# Mutations in a minibinder against a YbaB/EbfC family protein

The starting design was a 70-residue minibinder modelled against a YbaB/EbfC DNA-binding family protein from Pseudonocardiaceae. Every structure and effect described here comes from computation, not measurement.

Target sequence: MIDPDPAKAAEDLDKWAAGLEQRAQRYRELQQRMDATNASAASPDGSVRVTVDSNGVPTDIALSDRTRGAEPAALSGQIMAALHSAQAKLRQQVQTLVAATVPADDEPARNLVAQYQQRFPHEVVEPDTGHEVHQEMRIGRVEDDVPPPPPPPSRPPRQAADGNDPDDGWEDRSFLR

Starting design: SEEDLVKRLRELIDVILAAAPPSERDEVKKKGKHYIKVAKRASRELGKIEERARRIKNGLSEFENRLNRV

This is the structural model for those sequences.
């Protein structure tokens, strides 16, 4: 430390270091909250639901019974639409999360939000986004927009699975349990 | 970058250390090590934010292109 005039310099360094620590802590919190973020959306006709992780990567694609016999190109279109809607929801969640975690003038975080905005420019397009949107009533909805727990795409091949899967892939021979 | 920040911070600390009275040099060194540790931590956390932004910019574009070909 230097004399009193340098005591002012030391105070400035201490304040600078404290600011860096706070900023580093906010970035760490942001990353932790980002890692916990995901988003899900149904396709416009409700037959497909896609879930994406915080990077916009699909982690689940659920097909409802309405997809049986669907034209492949039409099904692909629904999957892509659901993916784009899920990514749009993710973008909105990220914007909110960043605003809640770091100051508005934080350049790196603004760039992060800008990347989500540039990569996920689509709008949410879902069958019933207007009512009780958070409680998509799978029960009361008689349409194909409910992809109940269908694990998927991978296929229902399980022995552990019960046996009543639809007749599509691997049929329902799997009622082992 | 972290390397640039740490280098400049070390240079500043060395200047302060050289001007410090002998009786204060241990404290200046101790604070200097702390400032460098804080700078490195902040730089690493910043780098993680930048890497996520880069991942969004680059990786998802490739995935989307493959899906659109279906």
């Amino acid at each position: 430390m230097i004399d009193p005039d340098p005591a002012k310099a030391a105070e400035d360094l201490d304040k600078w270091a404290a600011g860096l620590e706070q900023r580093a802590q906010r970035y760490r919190e942001l990353q932790q909250r980002m890692d916990a973020t995901n988003a899900s959306a149904a396709s416009p006709d409700g037959s497909v639901r896609v879930t994406v992780d915080s990077n916009g990567v699909p982690t689940d694609i659920a097909l409802s019974d309405r997809t049986r016999g669907a034209e492949p190109a039409a099904l692909s279109g629904q999957i892509m639409a659901a993916l784009h809607s899920a990514q749009a929801k993710l973008r909105q969640q990220v914007q909110t999360l960043v605003a809640a975690t770091v100051p508005a003038d934080d350049e790196p975080a603004r760039n992060l939000v800008a990347q989500y905005q540039q990569r996920f420019p689509h709008e949410v397009v879902e069958p019933d986004t207007g009512h009780e949107v958070h409680q998509e009533m799978r029960i009361g909805r008689v349409e194909d927009d409910v992809p109940p727990p269908p694990p998927p795409p991978s296929r229902p091949p399980r022995q552990a699975a019960d046996g009543n899967d639809p007749d599509d892939g691997w049929e329902d021979r799997s009622f082992l349990r | 970058s972290e390397e640039d920040l740490v280098k400049r911070l070390r240079e500043l600390i060395d200047v302060i250390l050289a001007a410090a009275p002998p009786s204060e040099r241990d404290e200046v060194k101790k604070k200097g090590k702390h400032y460098i540790k804080v700078a490195k931590r902040a730089s690493r956390e910043l780098g993680k934010i930048e890497e996520r932004a880069r991942r969004i910019k680059n990786g998802l574009s490739e995935f989307e292109n493959r899906l659109n070909r279906v």

The binder's first helix touched the target's N-terminal region, including Leu13 and Trp16. Its long second helix made most of the contacts, running along the target from Leu13 to Asp35 and reaching a second helical stretch from Pro108 to Arg119. Each round mutated the working design, the best so far, and was compared with it.

## Round 1: A53V/I56Y

A53V/I56Y was predicted to be very harmful and was discarded. On the second helix, binder Ala53 had rested against target Leu112, and Ile56 against target Asn55, Gln115, Tyr116 and Arg119. Both replacements added bulk and may have crowded this patch, but the variant could not be placed reliably, so its contacts were unknown.

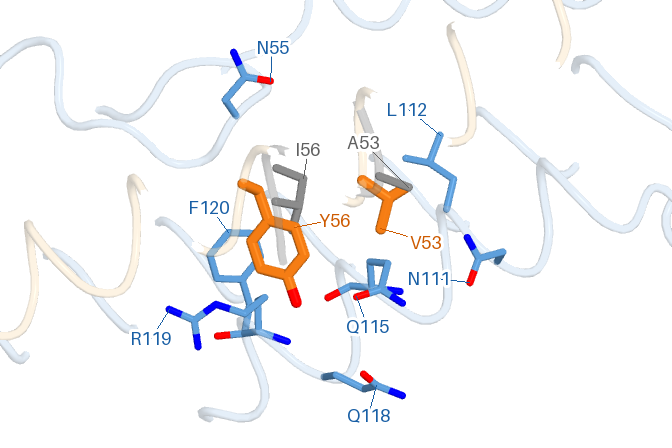
A53V/I56Y laid onto the earlier pose near target Leu112, Gln115 and Arg119, with old side chains gray, new ones orange and target residues blue. Only one of the repeated predictions is pictured each time, with dashes for its possible hydrogen bonds; the discussion ignores those that don't recur across predictions.

## Round 2: P21V/E24W

Predicted binding was weaker with P21V/E24W, which was dropped. Binder Pro21, in the loop between the helices, had grazed target Met1, whereas Val21 found no lasting partner. Binder Glu24 had lain against Met1, but Trp24 only brushed target Pro6. The large ring apparently gained little cover, and losing proline may have loosened the loop.

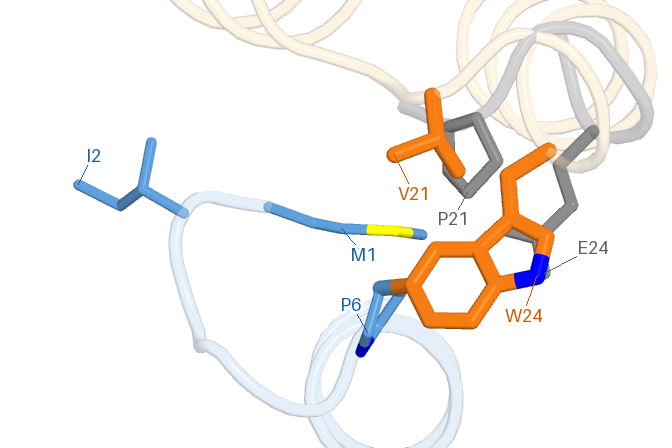
P21V/E24W beside target Met1, Ile2 and Pro6.

## Round 3: V38H/I49Q

V38H/I49Q was expected to reduce affinity sharply and was rejected. Midway along the second helix, binder Val38 had covered target Ala17, Leu20 and Glu21, while Ile49 sat among target Tyr27, Leu30, Gln31, Pro108 and Leu112. No dependable pose emerged. Polar groups are costly to bury without hydrogen-bond partners, which could explain trouble at either largely nonpolar site.

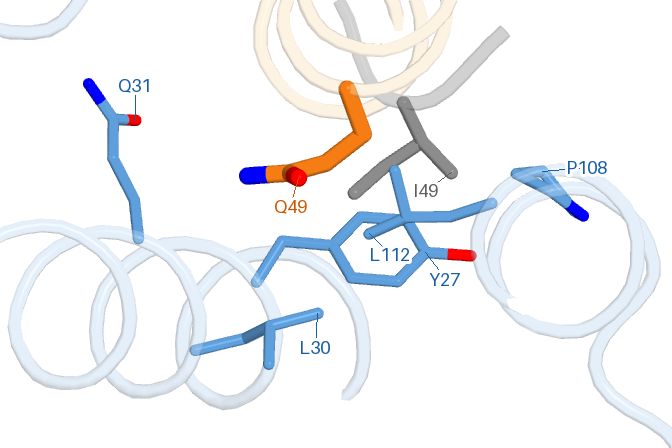
I49Q with target Tyr27, Leu30, Gln31, Pro108 and Leu112.

## Round 4: E45G/K48S

E45G/K48S was computed to be unfavorable and was not kept. Binder Glu45 had stretched across target Ala24, Tyr27 and Arg28, while Gly45 scarcely reached Tyr27. Binder Ser48 retained the backbone hydrogen bond of Lys48 to target Gln31 and also bonded through its side chain. Lost packing and glycine's tendency to destabilize helices were plausible causes, though neither mutation was tested alone.

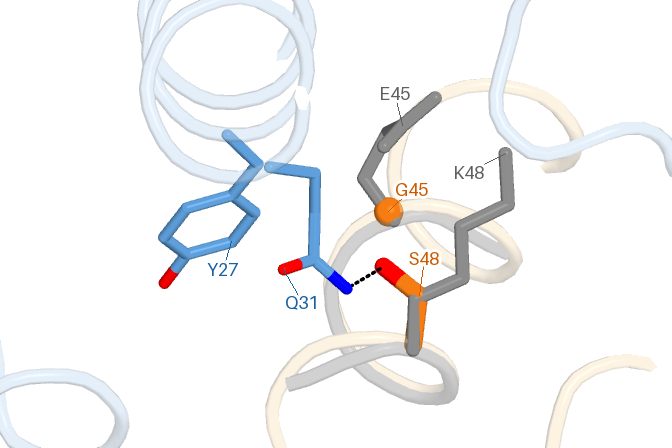
E45G/K48S near target Tyr27 and Gln31, with the old binder laid onto the new pose.

## Round 5: A53N/V70F

With A53N/V70F, predicted binding was weaker, so the working design stood. Binder Asn53 touched target Leu112 as alanine had, and the terminal position 70 stayed off the interface. The contacts offered no clear explanation, although an amide is a poor chemical match for leucine.

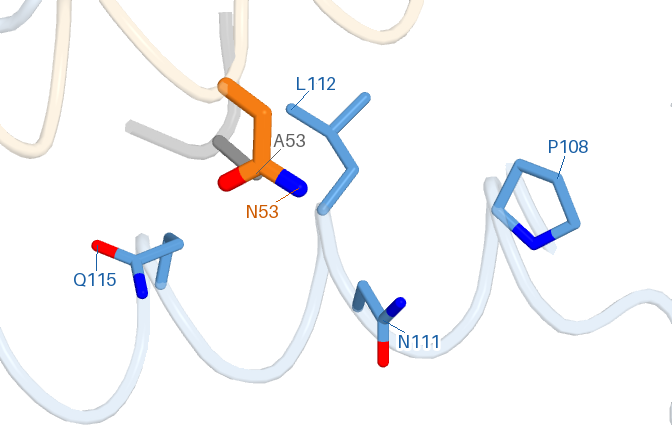
A53N among target Pro108, Asn111, Leu112 and Gln115.

## Round 6: I49M/I56Y

I49M/I56Y was predicted to be severely harmful and was set aside. Binder Met49 lost target Leu30 and picked up Ala109, while binder Tyr56 met Arg119 and Phe120 but left Asn55, Gln115 and Tyr116. The binder shifted, and although its Ile16 reached target Leu13, its Ala53 and Lys57 parted from Leu112 and Gln115. Since I56Y also featured in round 1, the ring may have pried this region apart, but methionine could have contributed.

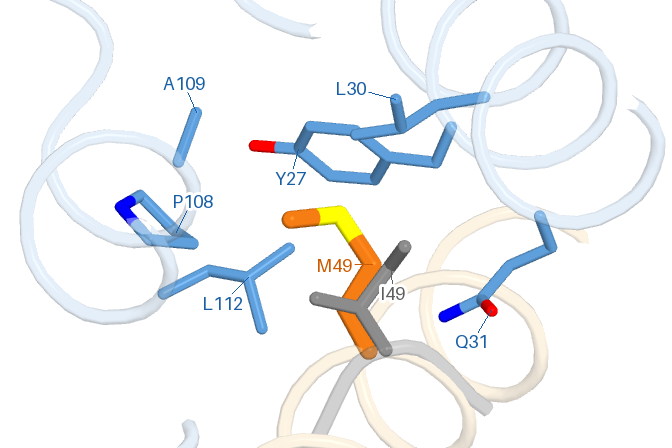
I49M near target Tyr27, Leu30, Ala109 and Leu112, with the old binder laid onto the new pose.

## Round 7: V28Y/N68L

V28Y/N68L was expected to enhance affinity and became the working design. Early in the second helix, binder Val28 had made no lasting contact, but the longer Tyr28 reached target Pro6 and Ala10, whose small nonpolar side chains suit an aromatic face. Near the binder's C-terminus, Leu68 gave up asparagine's faint touch on target Met80. Binder Ile49 also lost target Leu112. The new tyrosine packing was the likelier source of the gain, though it was not isolated.

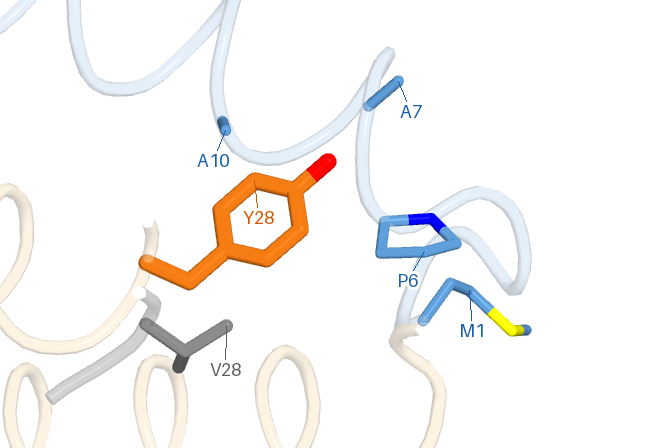
V28Y with target Met1, Pro6, Ala7 and Ala10.

## Round 8: L46H/I56V

L46H/I56V was predicted to be harmless but no better, and was not adopted. Binder His46 kept leucine's contact with target Pro108 but not Tyr27. Binder Val56 held target Gln115, Tyr116 and Arg119, exchanging Asn55 for Phe120. The pose moved, and binder Arg55 lost a hydrogen bond to target Asn55. Valine, branched and nonpolar like isoleucine, seemed an adequate substitute.

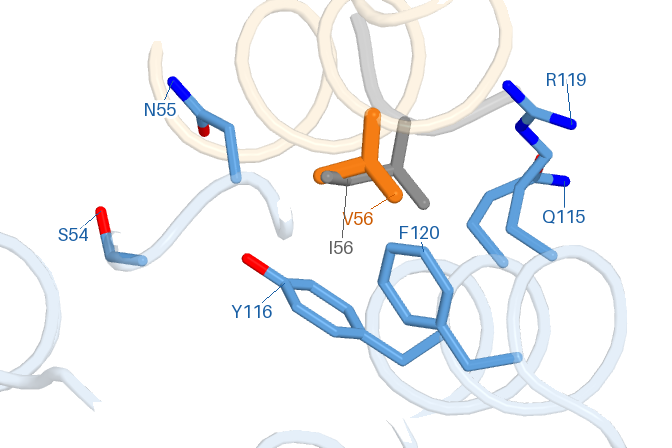
I56V with target Asn55, Gln115, Tyr116, Arg119 and Phe120.

## Round 9: Y35W/A42Y

Predicted binding was stronger with Y35W/A42Y, and both mutations joined the working design. Binder Trp35 preserved tyrosine's packing on target Leu13 and Asp14 and its hydrogen bond to Asp14. It lost target Ala17 and packed against Ala10 instead of bonding to its backbone. Binder Ala42 had touched only target Leu20, whereas Tyr42 also reached Arg23 and Tyr27. The pose shifted, and binder Arg55 no longer bonded to target Asn55. Broader aromatic coverage of the target helix probably helped, but the two contributions could not be separated.

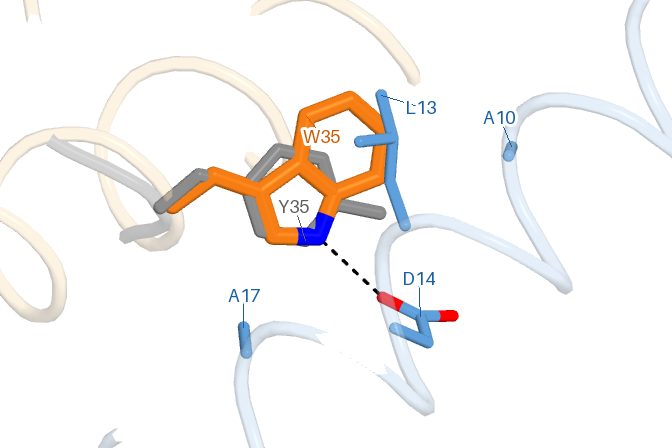
Y35W against target Ala10, Leu13, Asp14 and Ala17.

## Round 10: E45Q/G47R

E45Q/G47R was computed to be neutral and was left out. Binder Gln45 forfeited glutamate's salt bridge to target Arg28 but still covered Ala24, Tyr27 and Arg28, suggesting that packing mattered more than charge. Binder Arg47, like glycine, had no stable partner. In the shifted pose, binder Arg55 regained target Asn55, while Trp35 lost its packing on target Asp14.

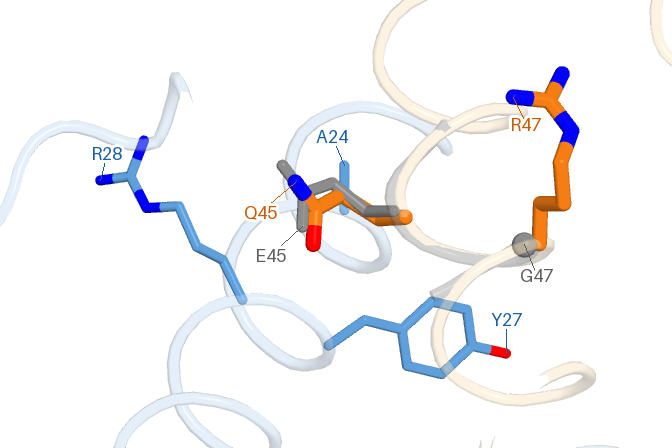
E45Q/G47R near target Ala24, Tyr27 and Arg28, with the old binder laid onto the new pose.

## Round 11: L12A/E62A

Predicted binding was essentially unchanged by L12A/E62A, and the working design remained. On the first helix, binder Leu12 had leaned on target Leu13, which Ala12 hardly reached. Position 62 lay off the interface before and after. The pose shifted, but the leucine contact appeared dispensable.

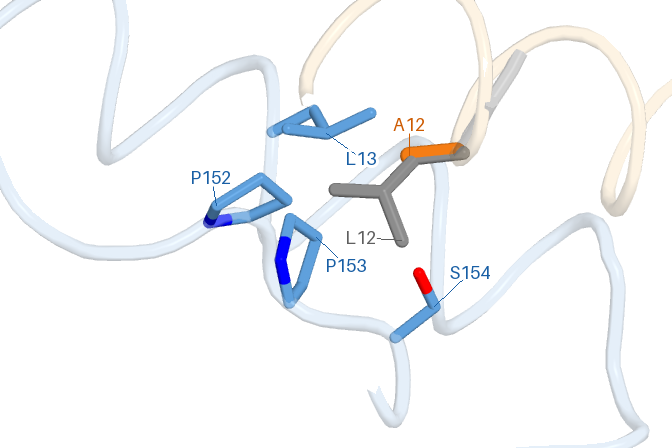
L12A near target Leu13, with the old binder laid onto the new pose.

## Round 12: V38I/I56V

V38I/I56V was expected to leave affinity about level and was not retained. Binder Ile38 covered the same target Ala17, Leu20 and Glu21 as valine. Binder Val56 again traded target Asn55 for Phe120, and binder Arg52 gained a hydrogen bond to Asn55. Both sites seemed to accept either branched aliphatic residue.

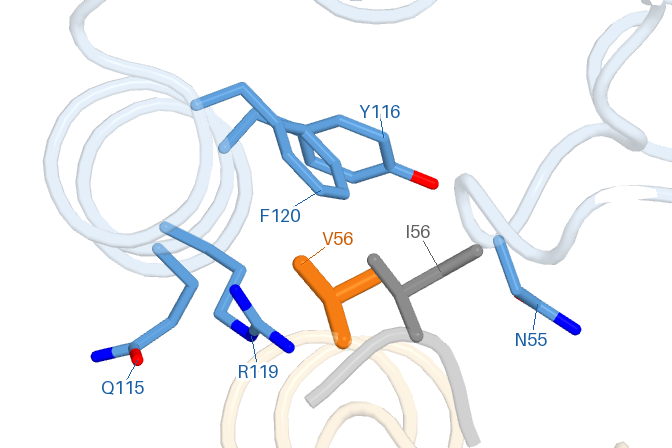
I56V near target Gln115, Tyr116, Arg119 and Phe120, with the old binder laid onto the new pose.

## Round 13: G47R/K57E

G47R/K57E was predicted to be harmless, with no gain to carry forward. Binder Arg47 again found no partner, and despite a change of pose, Glu57 rested on target Gln115 as lysine had. That neutral amide would have little reason to prefer either charge.

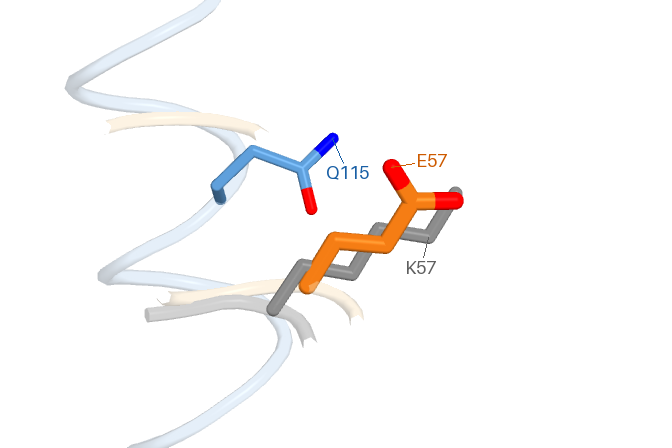
K57E beside target Gln115, with the old binder laid onto the new pose.

## Round 14: Y42F/I56V

Y42F/I56V made little difference to predicted binding and was passed over. Binder Phe42 kept target Leu20, Arg23 and Tyr27 and added Ala24, suggesting that tyrosine's hydroxyl was unnecessary. Binder Val56 once more swapped target Asn55 for Phe120. The pose moved, separating binder Leu12 from target Leu13.

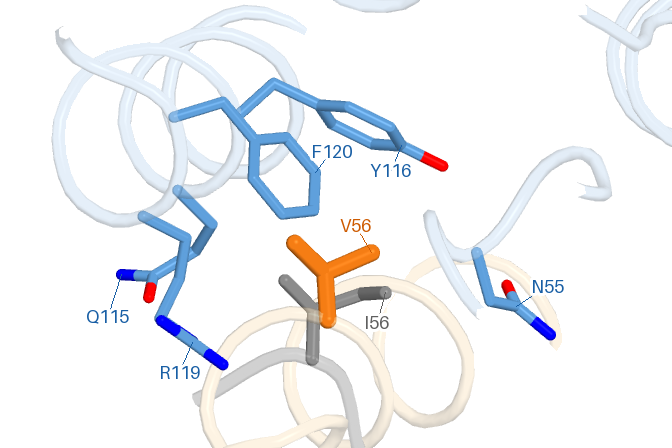
I56V among target Asn55, Gln115, Tyr116, Arg119 and Phe120.

## Round 15: E45D/R52E

E45D/R52E was computed to be neither favorable nor unfavorable and was not kept. The shorter binder Asp45 retained target Ala24 and the salt bridge to Arg28 but lost Tyr27. Binder Glu52 gave up arginine's hydrogen bond to target Gln31 and salt bridge to Asp35, yet still lay against Met34 and Leu112. Binder Lys48 and Ile49 also left Gln31 as the pose shifted. These polar links may have added little, as is common where water competes for them.

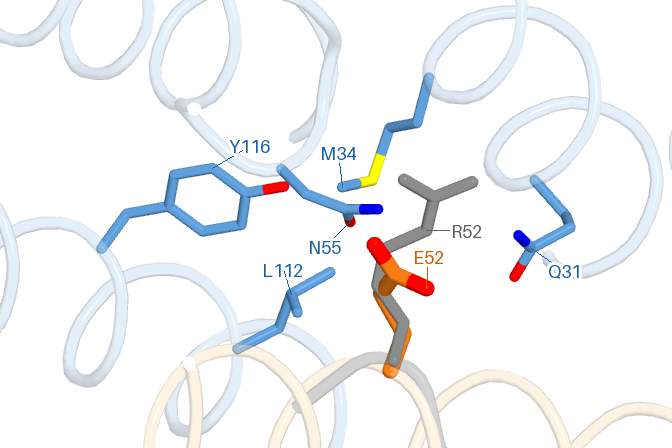
R52E near target Gln31, Met34 and Leu112, with the old binder laid onto the new pose.

## Round 16: L9F/L46W

For L9F/L46W, predicted binding was about the same, and the working design stood. On the first helix, binder Phe9 kept target Trp16 and exchanged Leu13 for Leu20. Binder Trp46 met target Tyr27 and Pro108, as leucine had. In the altered pose, binder Ile16 reached target Ala10, Ile49 regained Leu112, and Glu50 hydrogen-bonded to Asn111. The contacts did not explain why these additions brought no benefit.

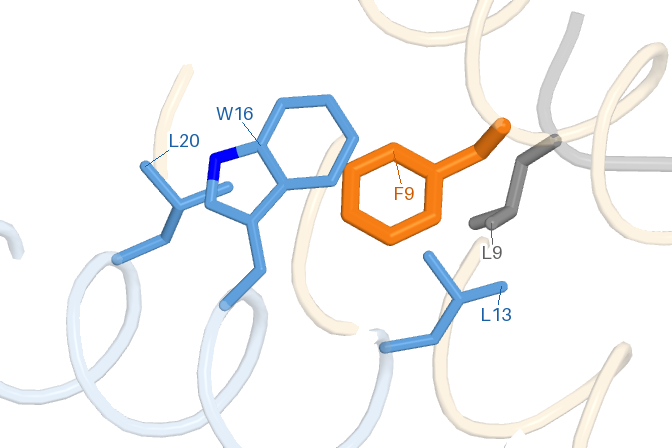
L9F with target Leu13, Trp16 and Leu20.

## Round 17: R52K/A53V

R52K/A53V was expected to have little effect on affinity and was not adopted. Binder Lys52 stayed on target Met34 and Leu112 but bonded to Ser54 and Asn55 instead of Gln31 and Asp35. Binder Val53 extended alanine's contact with target Leu112 to Asn111 and Gln115. The pose shifted, and binder Lys48 and Ile49 lost target Gln31. Tolerance of valine here cast further suspicion on I56Y in round 1, although the background differed.

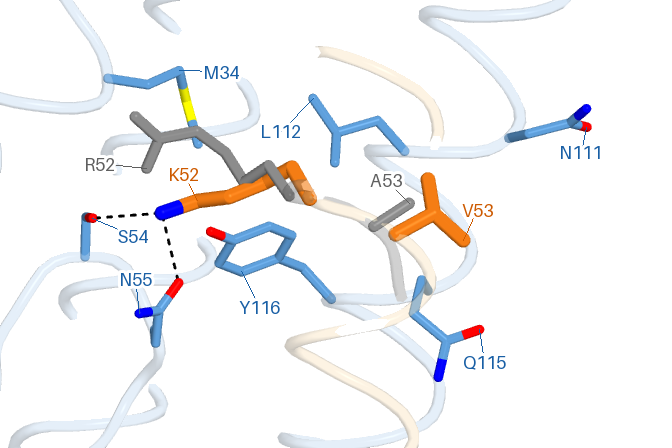
R52K/A53V near target Met34, Ser54, Asn55 and Leu112, with the old binder laid onto the new pose.

## What the predictions favor

The best design came from round 9 and carried V28Y/Y35W/A42Y/N68L. Its interface was modelled with confidence, and its predicted binding was much stronger than that of the starting design.

Final design: SEEDLVKRLRELIDVILAAAPPSERDEYKKKGKHWIKVAKRYSRELGKIEERARRIKNGLSEFENRLLRV

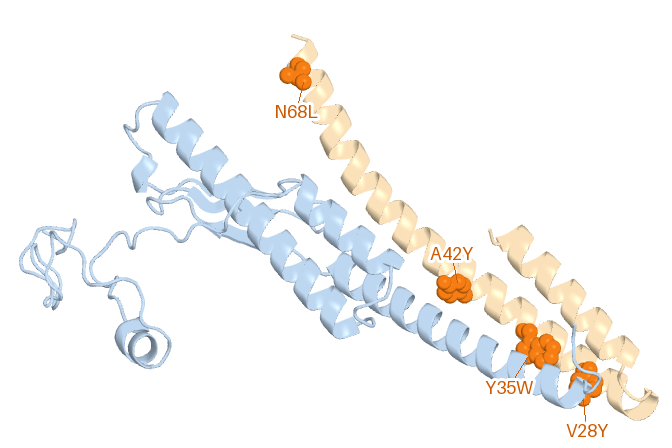
The final complex, with the target pale blue, the binder pale orange and side chains that differ from the start as orange spheres.

The predictions favored aromatic coverage of the target's first helix: binder Tyr28 over Pro6 and Ala10, Trp35 over Ala10 and Leu13 with a hydrogen bond to Asp14, and tyrosine or phenylalanine at 42 over Leu20, Arg23 and Tyr27. Because mutations came in pairs, these individual assignments remained inferences.

Elsewhere, the models preferred compact nonpolar side chains on the binder: valine or isoleucine at 38 against target Ala17 and Leu20, isoleucine at 49 against Tyr27, Leu30 and Pro108, alanine or valine at 53 against Leu112, and isoleucine or valine at 56 against Gln115, Tyr116 and Arg119. Binder position 45 appeared to need a side chain covering target Ala24 and Arg28, charged or not, while 46, 52 and 57 were permissive.

The substitutions to avoid were those accompanying the largest predicted losses: tyrosine at binder position 56 above all, then histidine at 38 and glutamine or methionine at 49. Glycine at 45, asparagine at 53 and the P21V/E24W pair also warranted caution.